Client: My target is a bacterial Acb2/Tad1 hairpin domain-containing protein: MSERKTEGSVCCESRPETEGEYRVGVSFNPGGNADVDLIKRMAANLIDAVGAAGKDHRCTAIAQTAFEEGAMWAVKSVTKPKRH

My starting antibody Fv is: VH: DVQLQESGPSLVKPSQTLSLTCSVTGDSITRISLSWIRKFPGNRLEYMGYVYENGDIRYNPSLKSRISITRDTSKNQYYLDLNSVTTEDTATYYCANGNLQYWGQGTLVTVSA VL: DIVLTQSPATLSVTPGNSVSLSCRASQSIFDFLHWYQQKSHESPRLLIKFADERMSGIPSRFSGSGSGTDFTLSINSVETEDFGMYFCQQVSFTPWTFGGGTKLEIK

Backbone model:
């Protein structure tokens, strides 16, 4: 169930997500794995940094996609079950 | 949602092994990670160990000679053993999920002759 | 090990006033710092992760800031339910370590 605002309640709102946070889904961690949280924070920070400093739109977009993809593989790696 | 509950004896004699159980409901322990933390008298917190979803364990090096963490996936439980305890191991012991979002209620263990 | 130094050790405040709690790291931990609240007879509650990301369900009067070595938890218009212990935790380097805590108490 997604979290819902109650009428007049501001206590349940987080600050607005950055682009990097949105793209990596920083809040999605059903296993509570702390390495997943850290990887996603670092990838979100990379996505946001290149978004702010980038001088070429195409290069920026490619870099941000690569960081997002890298985060997906890293999350898979740190949650990988043992081989049977 | 995941719920955690610590259990075990509240009094342990010096030189014995402190043994605690963390019981988990709401999800399989094969899909979550877990942390053990203790809080000493005087409000000092110490991270003790981390259990990955796959069962791999990382211990705080300061405890590595005395600590053992195991789990039983069929009972959905984790176990903490701390060997050769002294009165300095008197603390409230917590289990929590890996990123410390969900905590058990804590159990006070007193080490006393 | 990374040492986190929280100050002040005790902070007395009249409800309605605002406060800031400090956490300083012995070396840069980037923004990899979390804040917890623990009221009497309760388990710790995660308030803020990664310096400034307020957890769902935490009142907006709580906010975090800082990076590197200096971090601040701010509580605007302290309410009576806010009294208790506050801890910072670093997750940059193993072993993860906690600060010594700040006790927030009624003036």
């Amino acid at each position: 169930m997604s979290e819902r605002k109650t009428e007049g309640s501001v206590c349940c709102e987080s600050r607005p997500e950055t682009e990097g946070e949105y793209r990596v889904g920083v809040s999605f961690n059903p296993g509570g794995n702390a390495d997943v949280d850290l990887i996603k924070r670092m990838a979100a920070n990379l996505i946001d940094a290149v978004g702010a400093a980038g001088k070429d739109h195409r290069c920026t977009a490619i870099a941000q996609t690569a960081f997002e993809e890298g985060a997906m593989w890293a999350v898979k790696s740190v949650t990988k079950p043992k081989r049977h | 949602d995941v719920q955690l509950q610590e259990s075990g004896p509240s009094l342990v004699k010096p030189s014995q092994t402190l043994s605690l159980t963390c019981s988990v409901t709401g999800d399989s322990i094969t899909r979550i990670s877990l942390s053990w933390i203790r809080k000493f008298p005087g409000n000092r917190l110490e991270y003790m160990g981390y259990v990955y979803e796959n069962g791999d364990i990382r211990y705080n090096p300061s405890l590595k000679s005395r600590i053992s963490i195991t789990r039983d996936t069929s009972k959905n439980q984790y176990y903490l053993d701390l060997n050769s305890v002294t009165t300095e191991d008197t603390a409230t012991y917590y289990c929590a999920n890996g990123n410390l979002q969900y905590w058990g209620q804590g159990t006070l263990v007193t080490v006393s002759a | 090990d990374i040492v986190l130094t929280q100050s002040p050790a005790t902070l007395s405040v009249t409800p309605g006033n605002s406060v800031s709690l400090s956490c300083r790291a012995s070396q840069s931990i980037f923004d990899f710092l979390h804040w917890y609240q623990q009221k009497s007879h309760e388990s710790p509650r995660l308030l803020i992760k990664f310096a400034d990301e307020r957890m769902s369900g935490i009142p907006s009067r709580f906010s975090g800031s800082g990076s590197g070595t200096d971090f601040t938890l701010s509580i605007n218009s302290v309410e009576t339910e806010d009294f208790g212990m506050y801890f910072c935790q670093q997750v940059s380097f193993t072993p993860w370590t906690f600060g010594g805590g700040t006790k927030l108490e009624i003036k």

Where do they meet?

Consultant: The heavy chain meets the target loop at G31 to N33, plus A34, D35 and K82. The light chain covers the helix bearing D37, L38, R41, M42 and N45, and reaches R15. Binder residues carry H: or L:, target residues have no prefix, and numbering is sequential along each chain. All structures and binding outcomes here are computed predictions, not measurements.

Client: What happens with S to N at position H:33 and E to Y at position H:53?

Consultant: H:S33 hydrogen-bonds to the backbone of G31 and G32, and H:E53 to N33. The pair ranks far worse than the start. No reliable pose emerges, though larger side chains may crowd this loop.

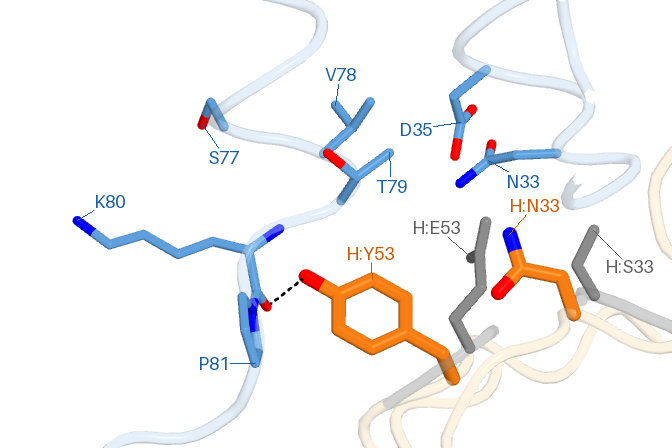
S to N at H:33 and E to Y at H:53 near N33 and D35, with old side chains gray, new ones orange and target residues blue. Each close-up shows one of several predicted models, with close polar atoms joined by dashes; the text counts only contacts that most of the models share.

Client: And D to N at position L:31 with F to Y at position L:32?

Consultant: L:D31 hydrogen-bonds to N45, while L:F32 rests against L38, R41 and M42. Predicted affinity is essentially unchanged, so neither edit stays. Both similar replacements keep those contacts, although H:G98 loses a backbone bond to G32.

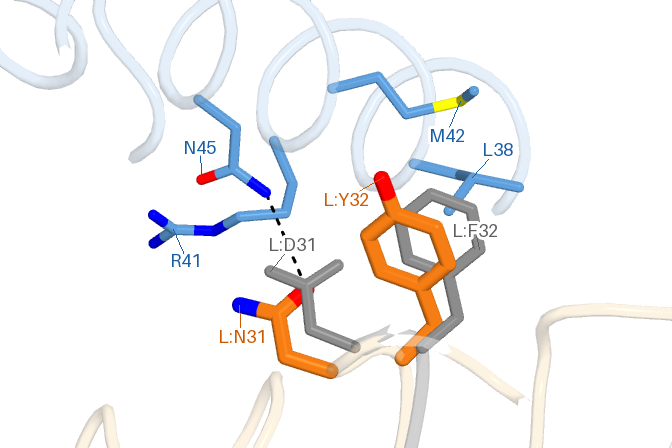
D to N at L:31 and F to Y at L:32 beside L38, R41, M42 and N45.

Client: What if F to Y at position L:32 accompanies F to N at position L:30?

Consultant: Unlike L:F32 on the helix, L:F30 has no lasting contact. This ranks better and becomes the running best. L:Y32 packs as before, L:N30 stays free, and L:R54 loses its bond to E13, so the contacts leave the gain unexplained.

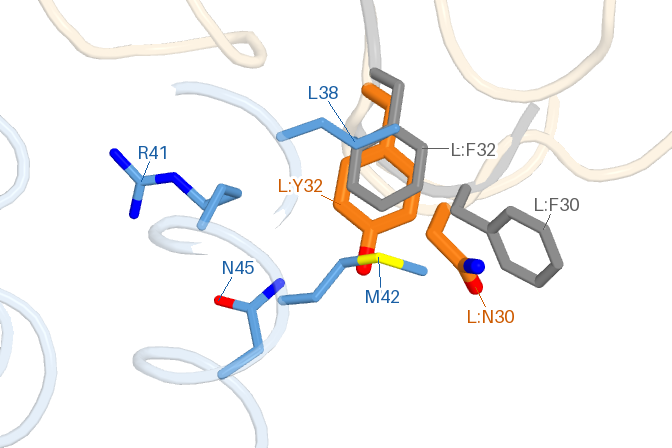
F to N at L:30 and F to Y at L:32, with L38, R41 and M42.

Client: How about G to L at position H:98 and F to I at position L:50?

Consultant: H:G98 grazes G32 and A34; L:F50 lies across D37, L38 and R41. The predicted loss is large. Without a dependable pose, crowding at the loop and poorer helix coverage are only guesses.

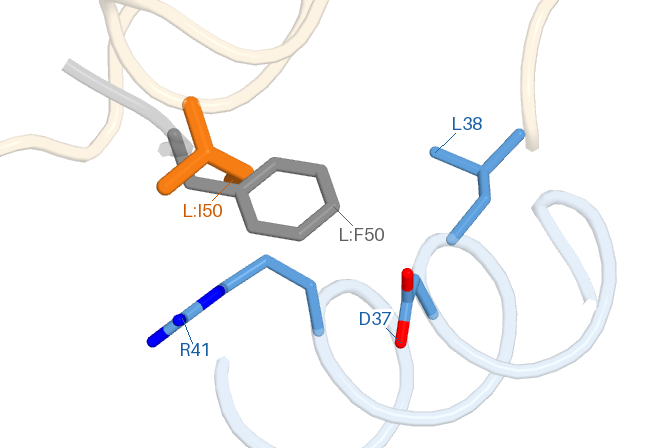
F to I at L:50 beside D37, L38 and R41.

Client: Y to D at position H:50, with E to D at position L:53?

Consultant: H:Y50 touches A34 and bonds to its backbone. L:E53 forms a salt bridge with R41 but sits near the like-charged E21. These edits are expected to enhance affinity, and both carry forward. The pose shifts, with H:D50 disengaged and L:D53 against R15, still near E21. Shorter side chains may let the antibody settle better.

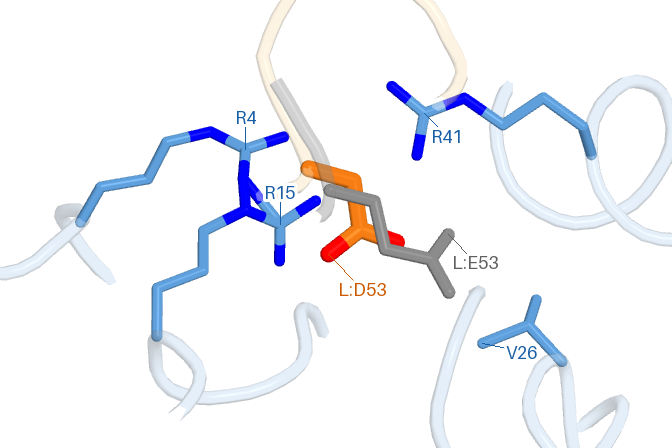
E to D at L:53, with R15 and R41.

Client: What of Y to D at position H:52 and Y to W at position L:32?

Consultant: H:Y52 contacts and hydrogen-bonds to D35; L:Y32 covers L38, R41 and M42. This trial ranks worse. H:D52 only brushes N33 and V78, perhaps repelled by D35, and L:W32 misses R41.

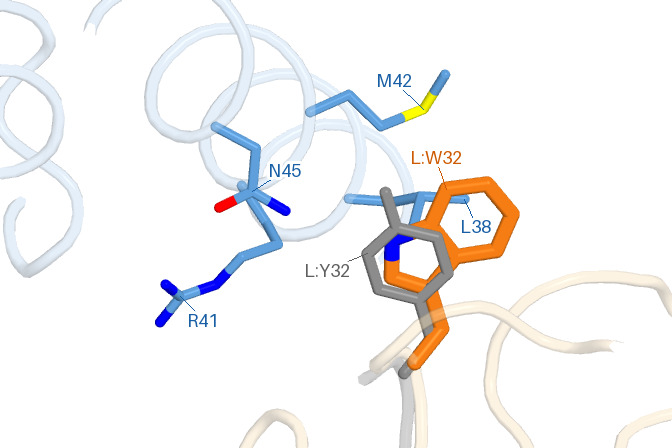
Y to W at L:32 beside L38, R41 and M42.

Client: D to Y at position H:56, plus D to Q at position L:52?

Consultant: These aspartates form salt bridges with K82 and R15 respectively, and L:D52 also touches R4. Replacing them is expected to reduce affinity. H:Y56 and L:Q52 still touch K82 and R15, suggesting that neutral contact cannot replace charge pairing.

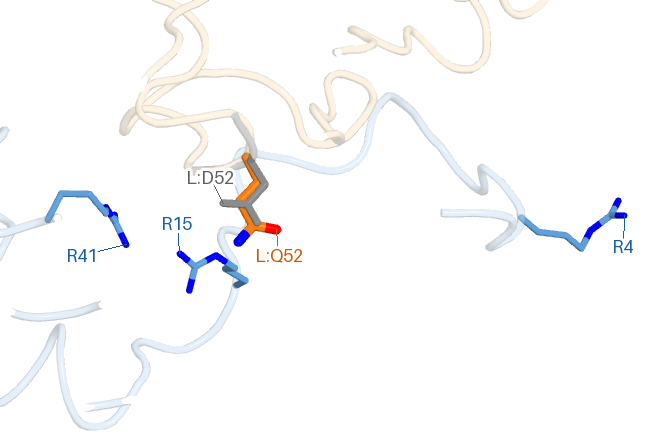
D to Q at L:52, with R4, R15 and R41.

Client: And N to R at position H:99 with W to V at position L:96?

Consultant: H:N99 bonds to D37 and the G32 backbone, and both residues touch A34. The result is a predicted loss. H:R99 keeps the backbone bond and pairs with D37, but neither replacement reaches A34, which may outweigh the new salt bridge.

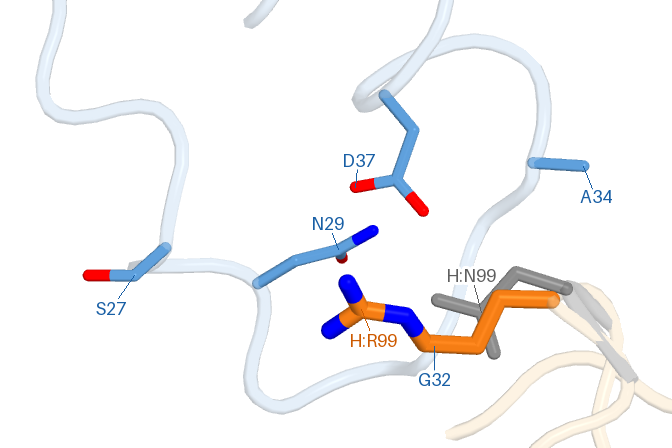
N to R at H:99 near G32, A34 and D37.

Client: What about Y to A at position H:52 and F to P at position L:50?

Consultant: H:Y52 holds D35, and L:F50 spans D37, L38 and R41. The variant ranks far worse. It sits differently, with H:A52 against R15 and L:P50 out of contact, plausibly because two supporting rings are gone.

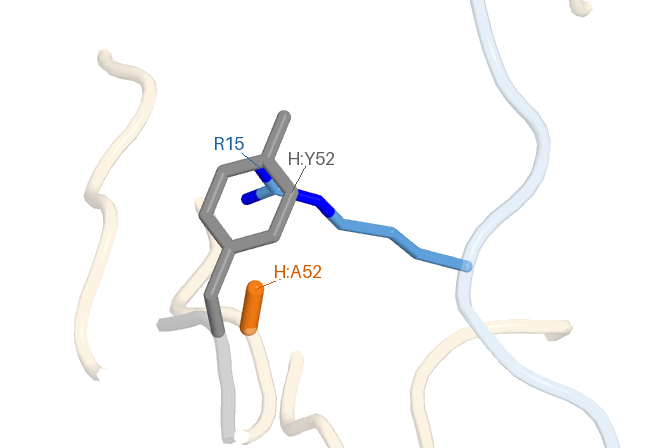
Y to A at H:52 near R15, with the old binder overlaid on the new pose.

Client: E to T at position H:53 and N to L at position H:99?

Consultant: H:E53 hydrogen-bonds to N33, and H:N99 to G32 and D37. A large predicted loss follows. H:T53 merely skims G31, H:L99 packs without those bonds, and H:I32 and H:S33 each lose a loop contact. This patch appears to need polar partners.

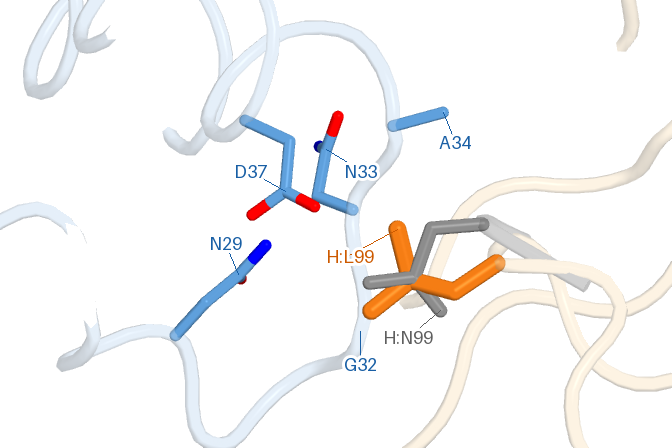
N to L at H:99 near G32, A34 and D37.

Client: How do S to H at position H:33 and F to Q at position L:50 fare?

Consultant: H:S33 bonds to the backbone from G31 to N33, and L:F50 covers D37, L38 and R41. The pair is expected to reduce affinity sharply. The pose is uncertain; histidine's bulk or the missing phenyl ring could be responsible.

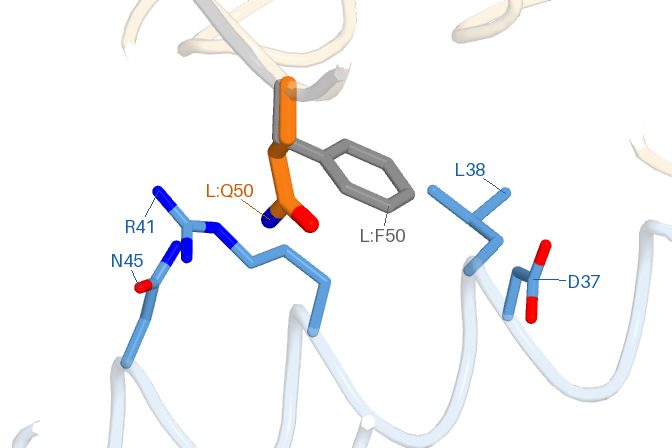
F to Q at L:50, overlaid on the earlier pose beside D37, L38 and R41.

Client: D to Q at position L:31, with F to E at position L:50?

Consultant: L:D31 bonds to N45, further along the helix that L:F50 covers. This ranks far worse. No trustworthy pose results, and placing an acid beside D37 is one possible cause.

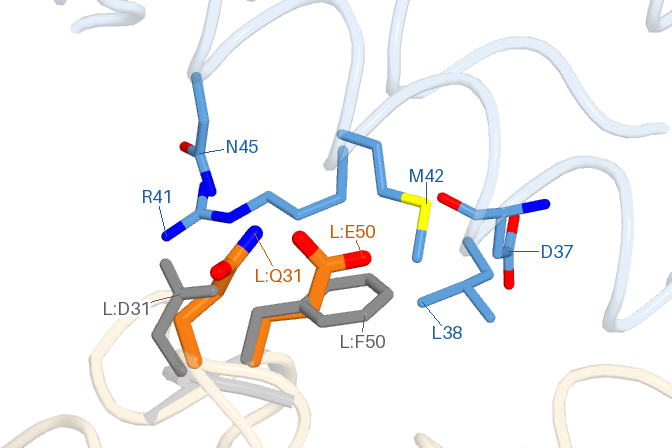
D to Q at L:31 and F to E at L:50, overlaid on the earlier pose near D37, R41 and N45.

Client: And N to S at position H:54 with Y to F at position L:32?

Consultant: H:N54 leans on K82, and L:Y32 on L38, R41 and M42. It is a predicted loss. L:F32 keeps those contacts, but H:S54 hardly reaches K80 or K82, and H:R58 loses a salt bridge with D35. The heavy chain's grip may loosen, though neither edit is isolated.

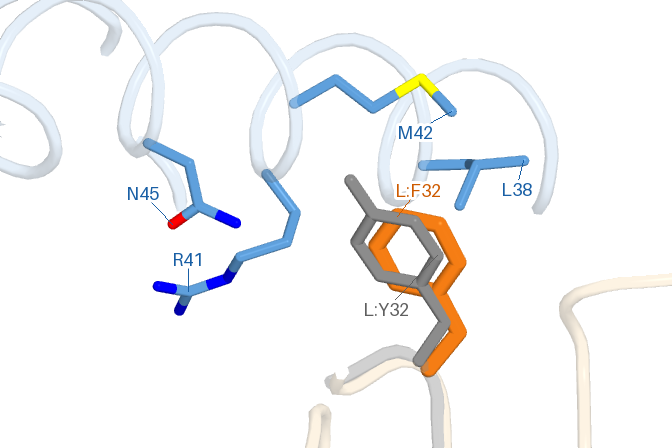
Y to F at L:32 beside L38, R41 and M42.

Client: What about D to N at position L:31 and P to S at position L:95?

Consultant: L:D31 bonds to N45; L:P95 has no stable contact. The pair brings a predicted gain and joins the running best. L:N31 keeps the bond and L:S95 stays free, while L:F93 gains contact with D35 and L38, and H:Y52 with N33. Removing proline may let the loop carrying L:F93 adjust.

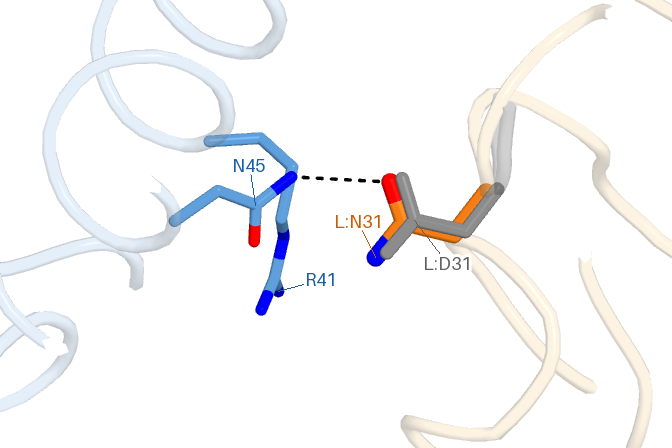
D to N at L:31 near R41 and N45.

Client: F to I at position L:50, plus V to P at position L:91?

Consultant: L:F50 spans D37, L38 and R41, while L:V91 grazes L38. This ranks far worse. L:P91 still grazes L38, but L:I50 retains only R41. The L:N31 bond to N45 and an L:D53 salt bridge with R41 also vanish. Isoleucine probably covers too little helix.

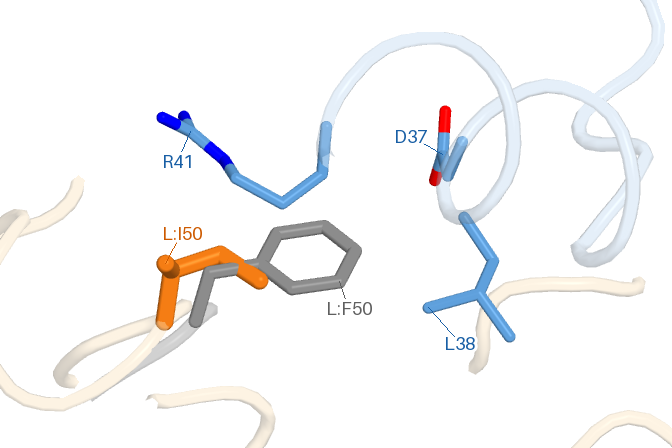
F to I at L:50, with D37, L38 and R41.

Client: Y to Q at position H:52 and F to W at position L:50?

Consultant: H:Y52 engages N33 and D35, and L:F50 its usual helix patch. The ranking is about level, so the running best stands. L:W50 covers the same patch, suggesting that another aromatic fits. H:Q52 makes only glancing contacts, and L:D53 trades R41 for R15.

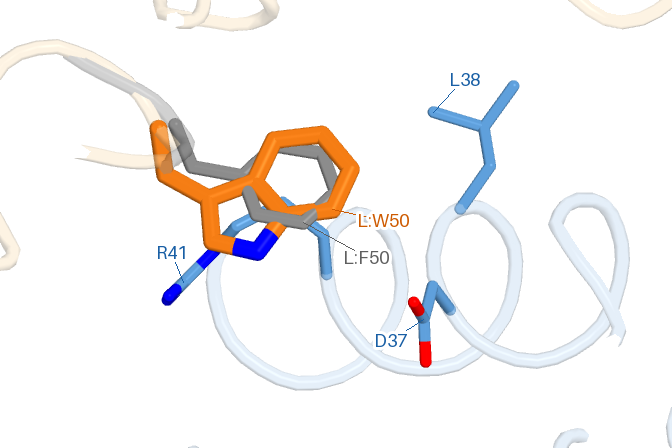
F to W at L:50 beside D37, L38 and R41.

Client: And F to E at position L:50 with F to W at position L:93?

Consultant: Both phenylalanines touch L38, with L:F93 also against D35, I39 and M42. The predicted loss is large. No credible pose shows why, but charge repulsion at D37 or crowding by tryptophan could contribute.

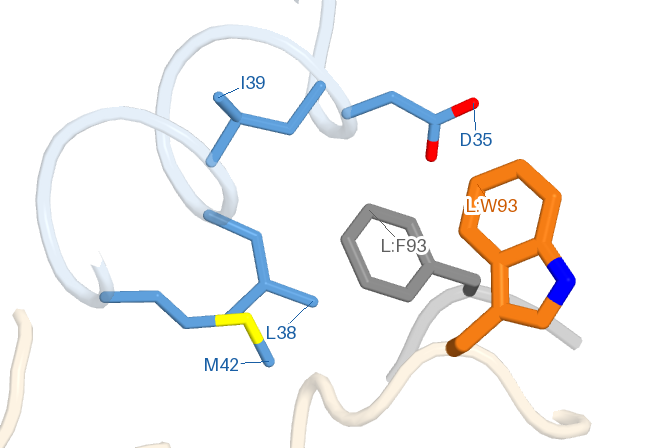
F to W at L:93, overlaid on the earlier pose near D35, L38, I39 and M42.

Client: Which design is best overall?

Consultant: The one carrying H:D50, L:N30, L:N31, L:Y32, L:D53 and L:S95, which ranks far better than the start: VH: DVQLQESGPSLVKPSQTLSLTCSVTGDSITRISLSWIRKFPGNRLEYMGDVYENGDIRYNPSLKSRISITRDTSKNQYYLDLNSVTTEDTATYYCANGNLQYWGQGTLVTVSA VL: DIVLTQSPATLSVTPGNSVSLSCRASQSINNYLHWYQQKSHESPRLLIKFADDRMSGIPSRFSGSGSGTDFTLSINSVETEDFGMYFCQQVSFTSWTFGGGTKLEIK

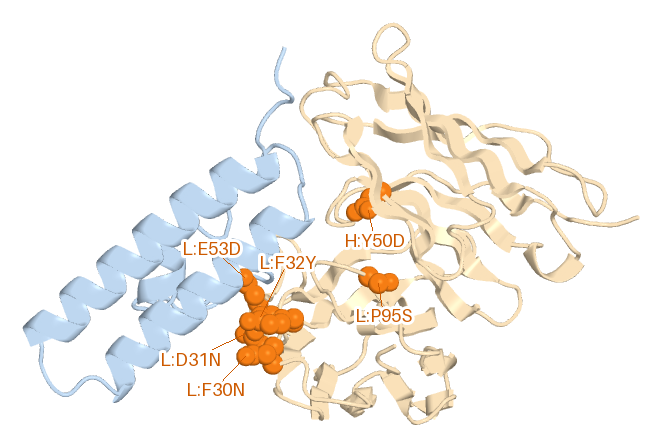
The final complex, with the target pale blue, the binder pale orange and changed side chains as orange spheres.

Client: So what does this target want?

Consultant: The predictions favor aromatics over the helix at L:32, L:50 and L:93, with L:W96 against A34. Around the glycine loop they favor small H:S33 and the hydrogen bonds of H:Y52, H:E53 and H:N99. At the edges they favor acids at H:56 and L:52, facing K82 and R15, and a partner for N45 at L:31.

Because the edits come in pairs, individual effects remain inferences. Still, the predictions argue against enlarging H:33, neutralizing those acids or replacing H:N99. Above all, they favor keeping an aromatic at L:50, since every variant without one ranks far worse.